# Fitting a nanobody to MJ0448

An arginine on a target loop meets our starting nanobody from several sides: two aspartates form salt bridges with it, and two tryptophans rest against it. It belongs to MJ0448, an uncharacterized protein from Methanocaldococcus jannaschii.

Here is the target: MIKILVDNTAYKKFFAQHGFSALIEINNKRILFDAGQNSITLRENLRLFNEKEGFDYIVLSHGHYDHCDGLKYVIENDLINGKVIAHKDAFLDKYAGNRYIGIDEEIKEYLLKKADLEIIEEPYKIDKDIIVSGYVPREYEYEMEEFQCIKDGKRVKDEVNDDMFLIAKGILITGCSHSGIINVVEYGKKLSEIKGVLGGFHLVGVSDNYLNRIVDYFKSQDFWIMPMHCTGFKALTKLSQLNNFVYGHVGKIIGI

And here is the starting nanobody: QVQLVESGGGMVQPGGSLRLSCAASGFTFSDYRMSWVRRAPGKGPEWVSDISWSGGSTSYADSVKGRFTISRDNAKNTLYLQMNSLKPEDTALYYCARDETWYESGFDYWGQGTQVTVSS

Structure prediction before any mutation:
């Protein structure tokens, strides 16, 4: 079972916020994929789902605050029962222009010093039905927002090498797809059969030519798509016309 | 109800200093990123600085970097902007804003602003 905990759109009694988080419950494992932007939104949406238990795994799709800083709630309430899985670059100081967009310093310090942190680069199996991608190869052309990070004291371009996805029983879950959504899906196909793709496709601000290529790509696919978060309204209006489109929001439950 | 109330503005000579405050109420202040935004006469809003919920991560526009310092006191629900080495081009109405995202339309609540005037 997959529950959408944080998204820019919410259904009925749930709270919306810029960010992403999903709860995956499968094979007696509770996996938190991202934590959204803040403590209060994650807390309240978990309460509305009547979710009280801690997490056996936490997976960070990448090191941006709108995916990680909801961990304030998780840390302060001792809800980490096992491992935190991330790429090493998730912990870099990250910028969009002049604005810091990385993980909050207190959360970063806790994860690096106190958590049972599993740093990955290669595919990582949680069990036979659950795989975390690791680094996503960039084999297809894509458009990405201009990001920067600090490496060796220098501000450099951030390729977001920490962008990762999770597959649970053929459902691909992505945070923002900063490696490009086609790269995410095509690499996912190498790791598992794909039945559906959900999360942020990061199509906000892309060129019309690129957006049309993404629409054509998904039109030819046998799996459903649930684009959310950073996908963007313009992209949603086009993708919603596809036969395999599913409307996503906080409060959504996906059977698996 | 969310309220943000700025104070500490005034007139100063070039090279002077001011400390702006923003009193927050009606929400859990310590859960949110906060920003200072300014509007100069006849111009649109300009982002000045932001701070993470813990206060551990800060950012500044190039025009103010090295001169302005953002801080917060979560126990007092107060945001601060220490402005040093003030210049005439810093003359603006300064707003405290609750931050949600780093791109346009990223502020969901604003104060009424406090005026800063830098002139000889």
């Amino acid at each position: 079972m997959i529950k959408i905990l944080v998204d820019n759109t919410a259904y009925k009694k749930f709270f919306a916020q810029h960010g992403f988080s999903a709860l995956i419950e499968i094979n007696n494992k509770r996996i938190l994929f991202d934590a959204g932007q803040n403590s209060i939104t994650l807390r309240e949406n978990l309460r509305l789902f009547n979710e009280k238990e801690g997490f056996d795994y936490i997976v960070l799709s990448h090191g941006h605050y709108d995916h990680c800083d909801g961990l304030k709630y998780v840390i302060e309430n001792d809800l980490i029962n096992g491992k935190v899985i991330a790429h090493k670059d998730a912990f870099l100081d990250k910028y969009a222009g002049n604005r810091y967009i990385g993980i909050d310093e207190e959360i970063k310090e806790y994860l690096l010093k106190k958590a049972d942190l599993e740093i990955i680069e290669e595919p990582y199996k949680i069990d036979k039905d659950i795989i975390v991608s690791g680094y996503v190869p960039r084999e297809y052309e894509y458009e990405m927002e201009e990001f920067q990070c600090i490496k060796d004291g220098k501000r450099v371009k951030d390729e977001v090498n920490d962008d990762m996805f999770l597959i649970a029983k053929g459902i691909l879950i992505t945070g923002c797809s900063h490696s490009g959504i086609i790269n995410v899906v095509e690499y996912g196909k190498k790791l598992s059969e794909i039945k559906g793709v959900l999360g942020g496709f990061h199509l906000v601000g892309v060129s019309d030519n690129y957006l049309n290529r993404i629409v054509d790509y998904f039109k030819s696919q046998d799996f459903w798509i649930m684009p959310m978060h950073c996908t963007g309204f313009k992209a949603l209006t086009k993708l919603s016309q596809l036969n395999n489109f599913v409307y996503g929001h906080v409060g959504k439950i996906i059977g698996i | 109800q969310v309220q943000l109330v700025e104070s500490g503005g005034g007139m100063v000579q070039p090279g002077g200093s001011l400390r702006l405050s923003c009193a927050a109420s009606g929400f859990t202040f310590s859960d949110y990123r906060m920003s200072w935004v300014r509007r100069a006469p006849g111009k649109g809003p300009e982002w000045v600085s932001d701070i993470s919920w813990s206060g551990g991560s800060t950012s500044y526009a190039d025009s103010v970097k090295g001169r302005f310092t953002i801080s917060r006191d979560n126990a007092k629900n107060t945001l601060y902007l220490q402005m040093n080495s003030l210049k005439p081009e810093d003359t603006a109405l300064y707003y405290c804003a609750r931050d949600e995202t780093w791109y346009e339309s990223g502020f969901d609540y604003w104060g009424q602003g406090t005026q800063v005037t830098v002139s000889s």

Every structure and outcome here is computed rather than measured. Numbering runs sequentially along each chain, with no antibody scheme, making that arginine target Arg99. All swaps are in the binder, and we compare each variant with the parent sequence, the best design so far.

## Around target Arg99

We begin with valine in place of Asp50 in CDR2 and glutamate in place of framework Lys65. Asp50 forms a salt bridge with target Arg99, while Lys65 sits near the like-charged target Arg155. Predicted binding is far weaker. No reliable pose emerges, so we cannot read new contacts or divide the blame.

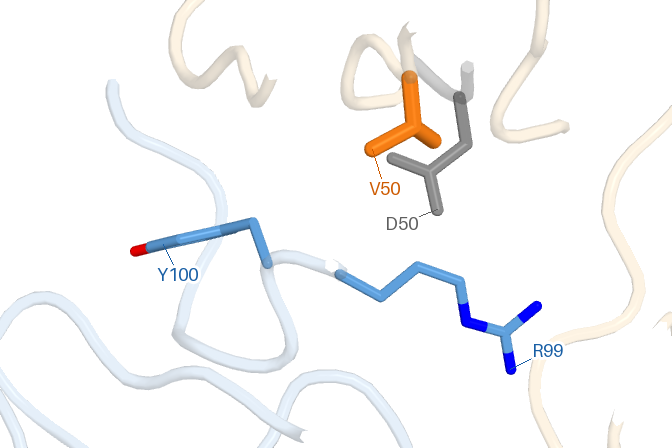
Valine in place of Asp50 by target Arg99 and Tyr100, with the old side chain gray, the new one orange and target residues blue. Throughout, dashed lines are the polar contacts of just the one model drawn; only those that persist from model to model count as bonds in the text.

Next, valine in place of Asp50 comes with tyrosine in place of Thr28 and histidine in place of both Tyr32 and Tyr103. In CDR1, Thr28 grazes target Ile40 and Tyr32 rests on it; in CDR3, Tyr103 lies against target His18. The calculation disfavors this variant. Tyr28 now covers target Ile40, His32 only brushes target Asn38, and His103 meets target Val204. These contacts may not repay the lost salt bridge and tyrosine packing.

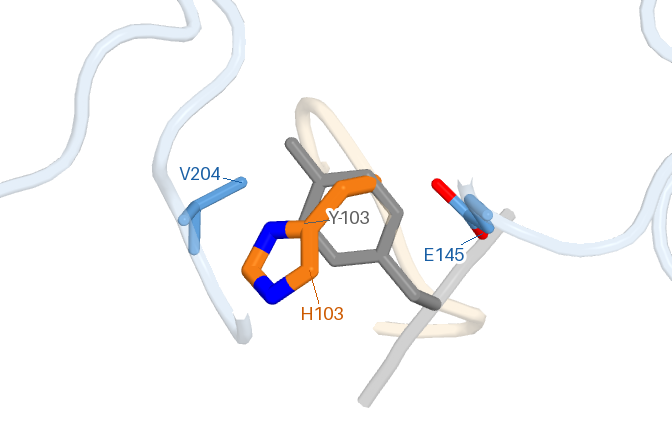
Histidine in place of Tyr103 near target Glu145 and Val204, with the old binder overlaid on the new pose.

What about threonine in place of Asp50, the arginine's partner, with tyrosine in place of Gly106, a CDR3 residue without lasting target contact? Predicted binding weakens. Thr50 hardly reaches target Arg99, Tyr106 finds no partner, and binder Asp31 and Tyr32 let go of target Ile40. A charge pair seems to have been surrendered for little return.

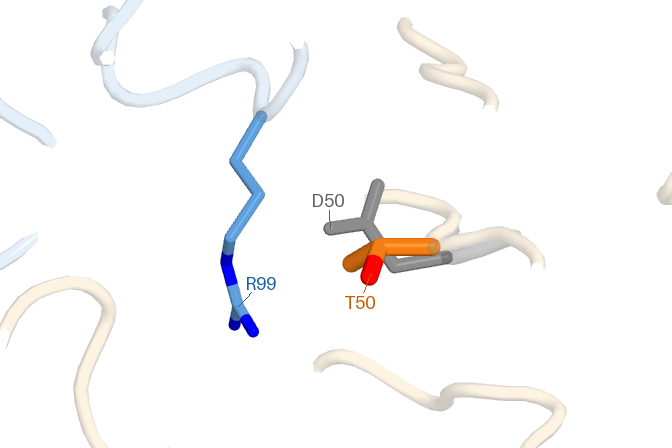
Threonine in place of Asp50, beside target Arg99.

## CDR1 and the target helices

Now take aspartate in place of Ser30, whose backbone hydrogen-bonds to target Lys72, and histidine in place of Tyr103, which leans on target His18. Predicted binding is probably weaker. Asp30 adds a salt bridge to the lysine, and His103 hydrogen-bonds to target Glu145. However, binder positions 100 and 103 both leave target His18, which may outweigh those gains.

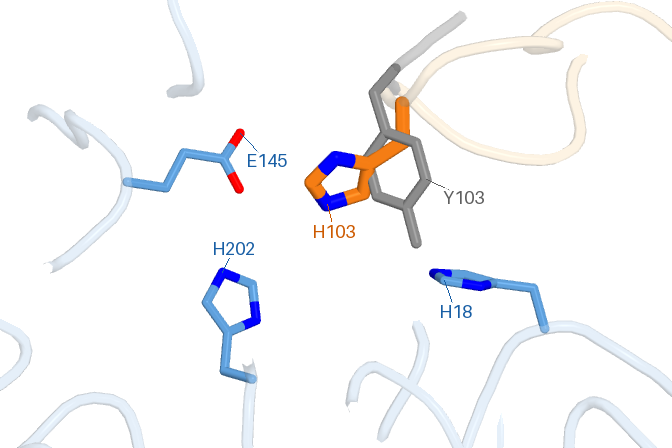
Histidine in place of Tyr103, among target His18, Glu145 and His202.

Aspartate in place of Ser30 returns, alongside glutamate in place of Thr28, lysine in place of Thr58 and glutamate in place of Lys65. Ser30 meets target Lys72, Thr28 skims target Ile40, Thr58 in CDR2 has no stable partner, and Lys65 neighbors target Arg155. The calculation favors this variant, and it becomes the parent sequence.

Glu28 lies on target Ile40 and pairs with target Arg43, while Asp30 pairs with target Lys72. Neither Lys58 nor Glu65 holds a contact. Better charge matching is the likely reason, though no single swap can take the credit.

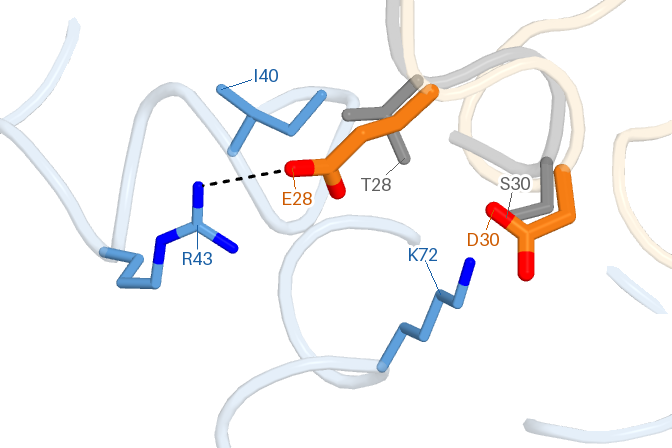
Aspartate in place of Ser30 and glutamate in place of Thr28, with target Ile40, Arg43 and Lys72.

## CDR2 and its neighbors

On this parent sequence we see isoleucine in place of Asp50, still paired with target Arg99, and threonine in place of the unengaged Lys58. The variant is probably disfavored by the calculation. Ile50 packs against the arginine but cannot balance its charge, and binder Trp102 stops packing there; either could contribute.

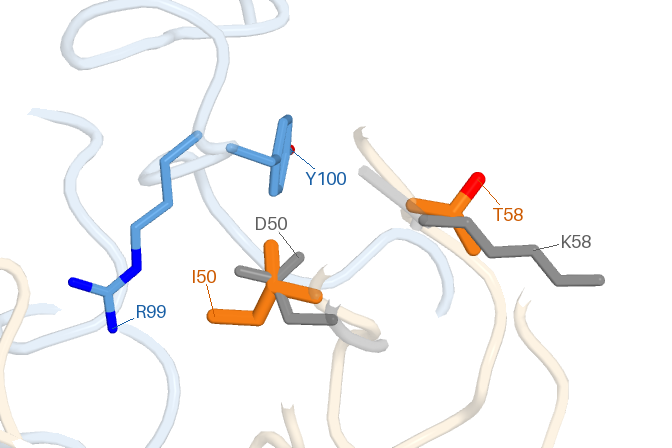
Isoleucine in place of Asp50 and threonine in place of Lys58, near target Arg99 and Tyr100.

Consider valine in place of Asp50, threonine in place of Lys58 and glutamine in place of Glu100. That CDR3 glutamate lies against target His18 and hydrogen-bonds to its backbone, while its own backbone bonds to target Gln37 and Tyr65. Predicted binding is much weaker. Gln100 keeps only the bond to target Gln37, and Val50 merely grazes target Tyr100. The glutamate may help seat CDR3, although its swap is not tested alone.

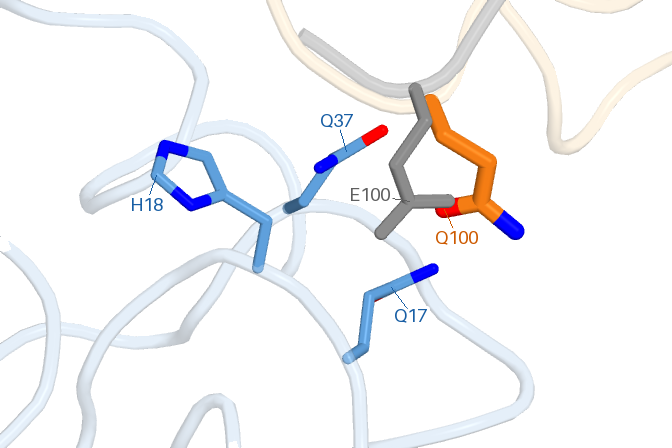
Glutamine in place of Glu100, with target Gln17, His18 and Gln37.

Another variant puts threonine in place of both Asp50 and Lys58, and tyrosine in place of Trp53. This CDR2 tryptophan spans target Asp69, Lys72, Asp104, Glu106 and Ile107. The calculation slightly disfavors the combination. Tyr53 retains most of the packing but loses target Glu106 and a hydrogen bond to target Asp104, and Thr50 forms no salt bridge. A smaller aromatic ring apparently does much of the job.

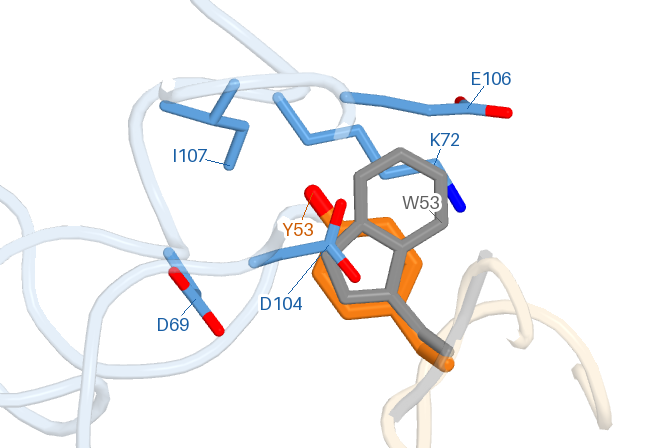
Tyrosine in place of Trp53, among target Asp69, Lys72, Asp104, Glu106 and Ile107.

Now valine in place of Asp50 and threonine in place of Lys58 are joined by tyrosine in place of Phe107, a CDR3 residue just within reach of target Arg99. Predicted binding is slightly stronger, and all three swaps enter the parent sequence.

The new side chains touch the target only lightly. Elsewhere, binder Ser52, Ser57 and Ser59 gain contacts with target Asp104, Glu105 and Tyr95, respectively. So the Asp50 salt bridge is dispensable in this setting. Perhaps the tyrosine hydroxyl offers the arginine polar company, but this pose shows no such bond.

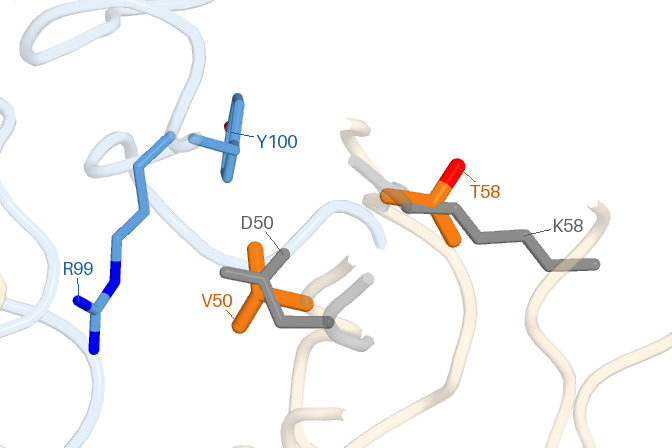
Valine in place of Asp50 and threonine in place of Lys58, beside target Arg99 and Tyr100.

## The binder's tyrosines

We turn to phenylalanine in place of Thr58, histidine in place of Tyr103 and phenylalanine in place of Tyr107. Thr58 brushes target Tyr100, Tyr103 rests on target His18 and Val204, and Tyr107 skims target Arg99. The calculation probably disfavors this set. Phe58 stays peripheral, Phe107 packs against the arginine, and His103 trades its packing for a hydrogen bond to target Glu145. The larger tyrosine may fill that spot better.

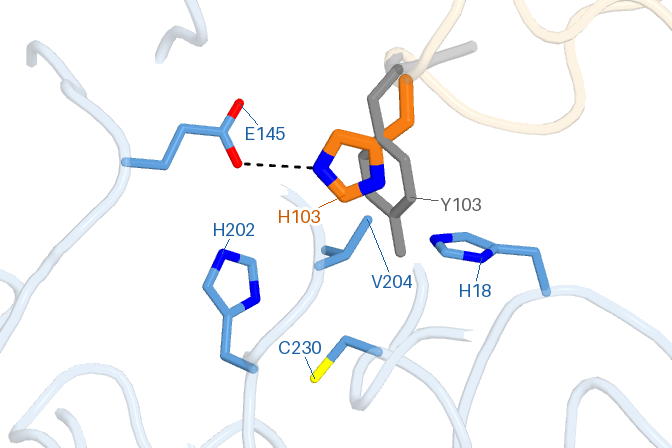
Histidine in place of Tyr103, with target His18, Glu145, His202, Val204 and Cys230.

Here is a single swap: histidine in place of Tyr32, which lightly touches target Gln17, Asn38 and Ile40. Predicted binding is essentially unchanged, and the parent sequence stays. His32 still grazes the latter two, suggesting that neither ring carries much load.

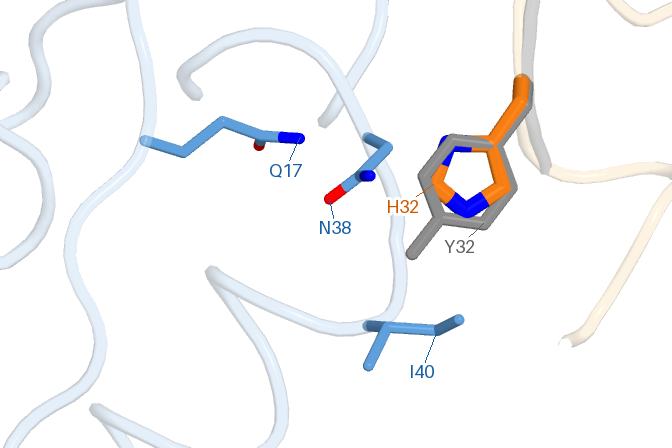
Histidine in place of Tyr32, near target Gln17, Asn38 and Ile40.

Next come leucine in place of Ser59 and valine in place of Tyr107. Ser59 nestles against target Tyr95 and Tyr100 and bonds to the target backbone at Asn98 and Tyr100; Tyr107 brushes target Arg99. This pair is strongly disfavored by the calculation. There is no trustworthy pose to inspect. Leucine might crowd a snug polar site, but the valine could also be responsible.

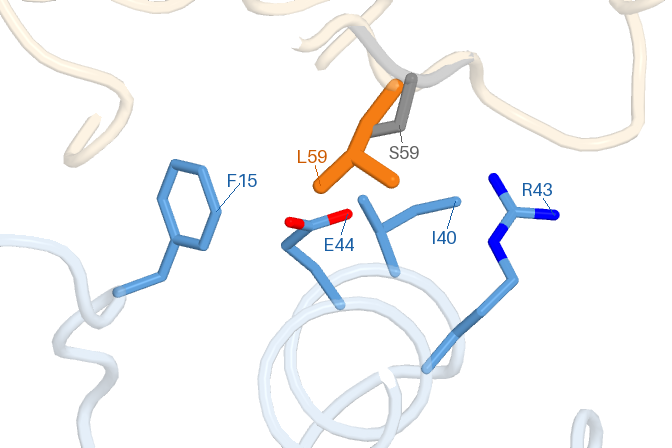
Leucine in place of Ser59, with target Phe15, Ile40, Arg43 and Glu44 and the old binder overlaid on the new pose.

## CDR3 at target His18

Take serine in place of Thr101 and histidine in place of Ser105. Thr101 touches and hydrogen-bonds to target His18, and its backbone bonds to target Arg99; Ser105 has no regular partner. The calculation slightly favors the pair, so both are carried forward. Ser101 keeps the histidine contacts but loses the backbone bond, and His105 stays unengaged. The contacts do not explain the gain.

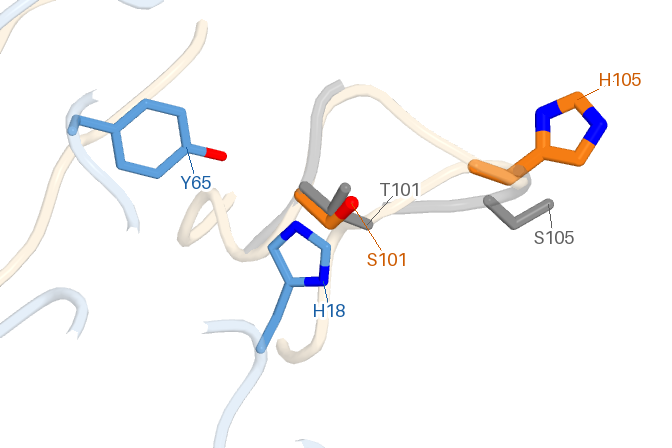
Serine in place of Thr101 and histidine in place of Ser105, with target His18 and Tyr65.

Then we have valine in place of Ser101, which bonds to target His18, and phenylalanine in place of Tyr107, which now hydrogen-bonds to target Arg99. Predicted binding stays about level, and neither swap is kept. Both side chains pack against those partners without hydrogen-bonding to them. New backbone bonds from binder Val101 and Trp102 may offset the losses.

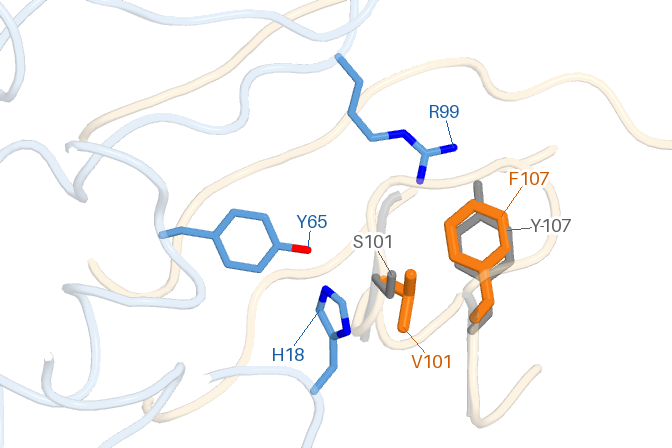
Valine in place of Ser101 and phenylalanine in place of Tyr107, with target His18, Tyr65 and Arg99.

What happens with just threonine in place of Ser101, against target His18? Predicted binding is probably weaker. Threonine keeps those contacts and restores the backbone bond to target Arg99, so the apparent preference for serine has no obvious structural cause.

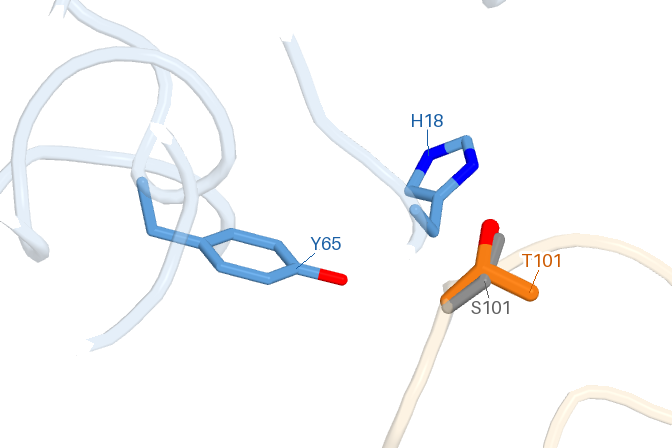
Threonine in place of Ser101, beside target His18 and Tyr65.

## CDR2 near target Tyr100

We now look at phenylalanine in place of Thr58 by itself, where threonine only grazes target Tyr100. Predicted binding is stronger, and this becomes the parent sequence. The credit belongs to this swap, yet Phe58 also just brushes that tyrosine. The ring might steady the binder locally, but the contacts supply no explanation.

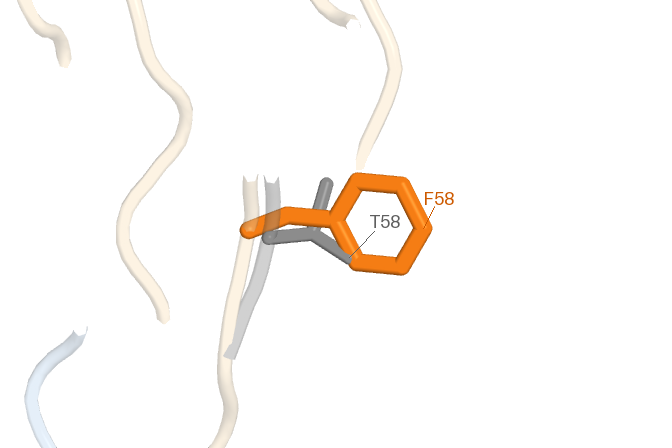
Phenylalanine in place of Thr58, with no target residue close enough to draw.

Now consider lysine in place of Glu28, glutamine in place of Trp53 and tryptophan in place of Ser57. Glu28 pairs with target Arg43, Trp53 covers the patch around target Lys72 and Ile107, and Ser57 meets target Tyr100 and the backbone of target Glu105. Predicted binding is far weaker, with no dependable pose. Charge repulsion, lost aromatic packing and crowding are all plausible, and we cannot separate them.

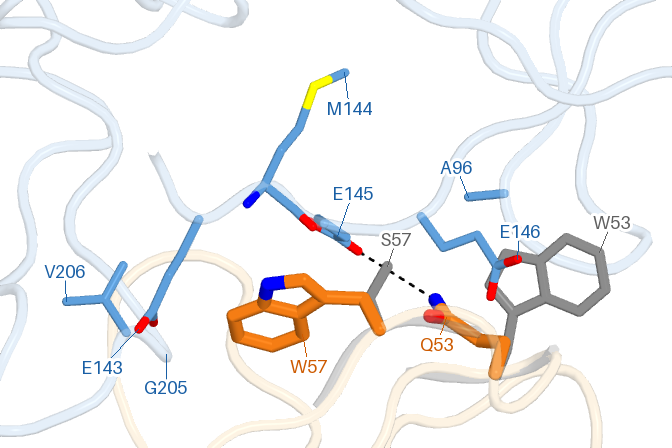
Glutamine in place of Trp53 and tryptophan in place of Ser57, with target residues including Ala96, Glu145 and Val206 and the old binder overlaid on the new pose.

## The whole interface

The best design overall is the variant that adds Phe58 alone to its parent sequence. It differs from the start by Glu28, Asp30, Val50, Phe58, Glu65, Ser101, His105 and Tyr107. Its predicted binding is far stronger than the starting nanobody's, and its interface is modelled with confidence.

Here is its sequence: QVQLVESGGGMVQPGGSLRLSCAASGFEFDDYRMSWVRRAPGKGPEWVSVISWSGGSFSYADSVEGRFTISRDNAKNTLYLQMNSLKPEDTALYYCARDESWYEHGYDYWGQGTQVTVSS

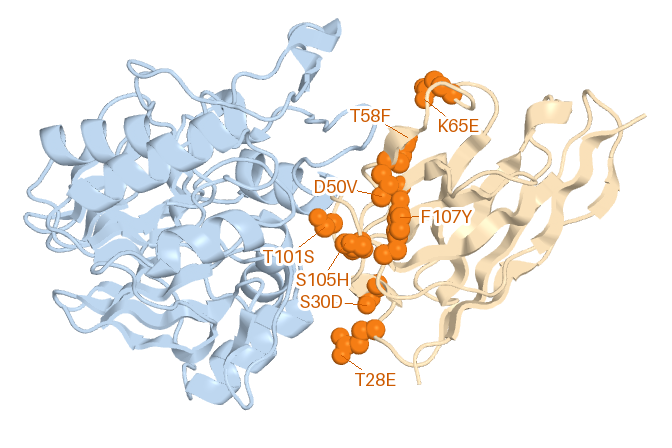
The final complex, with the target pale blue, the binder pale orange and side chains that differ from the start as orange spheres.

So what does this target want? The predictions favor an acidic CDR1, with Glu28 facing target Arg43, and Asp30 and Asp31 facing target Lys72. In CDR2 they favor a broad aromatic at 53, small hydrogen-bonding serines at 52, 54, 57 and 59, and phenylalanine at 58.

In CDR3, Glu100, Ser101 and Tyr103 gather around target His18, while Trp102, never swapped, packs widely around target Tyr65 and Phe147. Target Arg99 accepts valine at binder position 50 in a design that also has Tyr107, though other variants lacking Asp50 fare worse than parents that have it.

The predictions argue against histidine at 103, glutamine at 100, a positive charge at 28 and bulk at 57 or 59. Each of those cautions rests on swaps made in combination.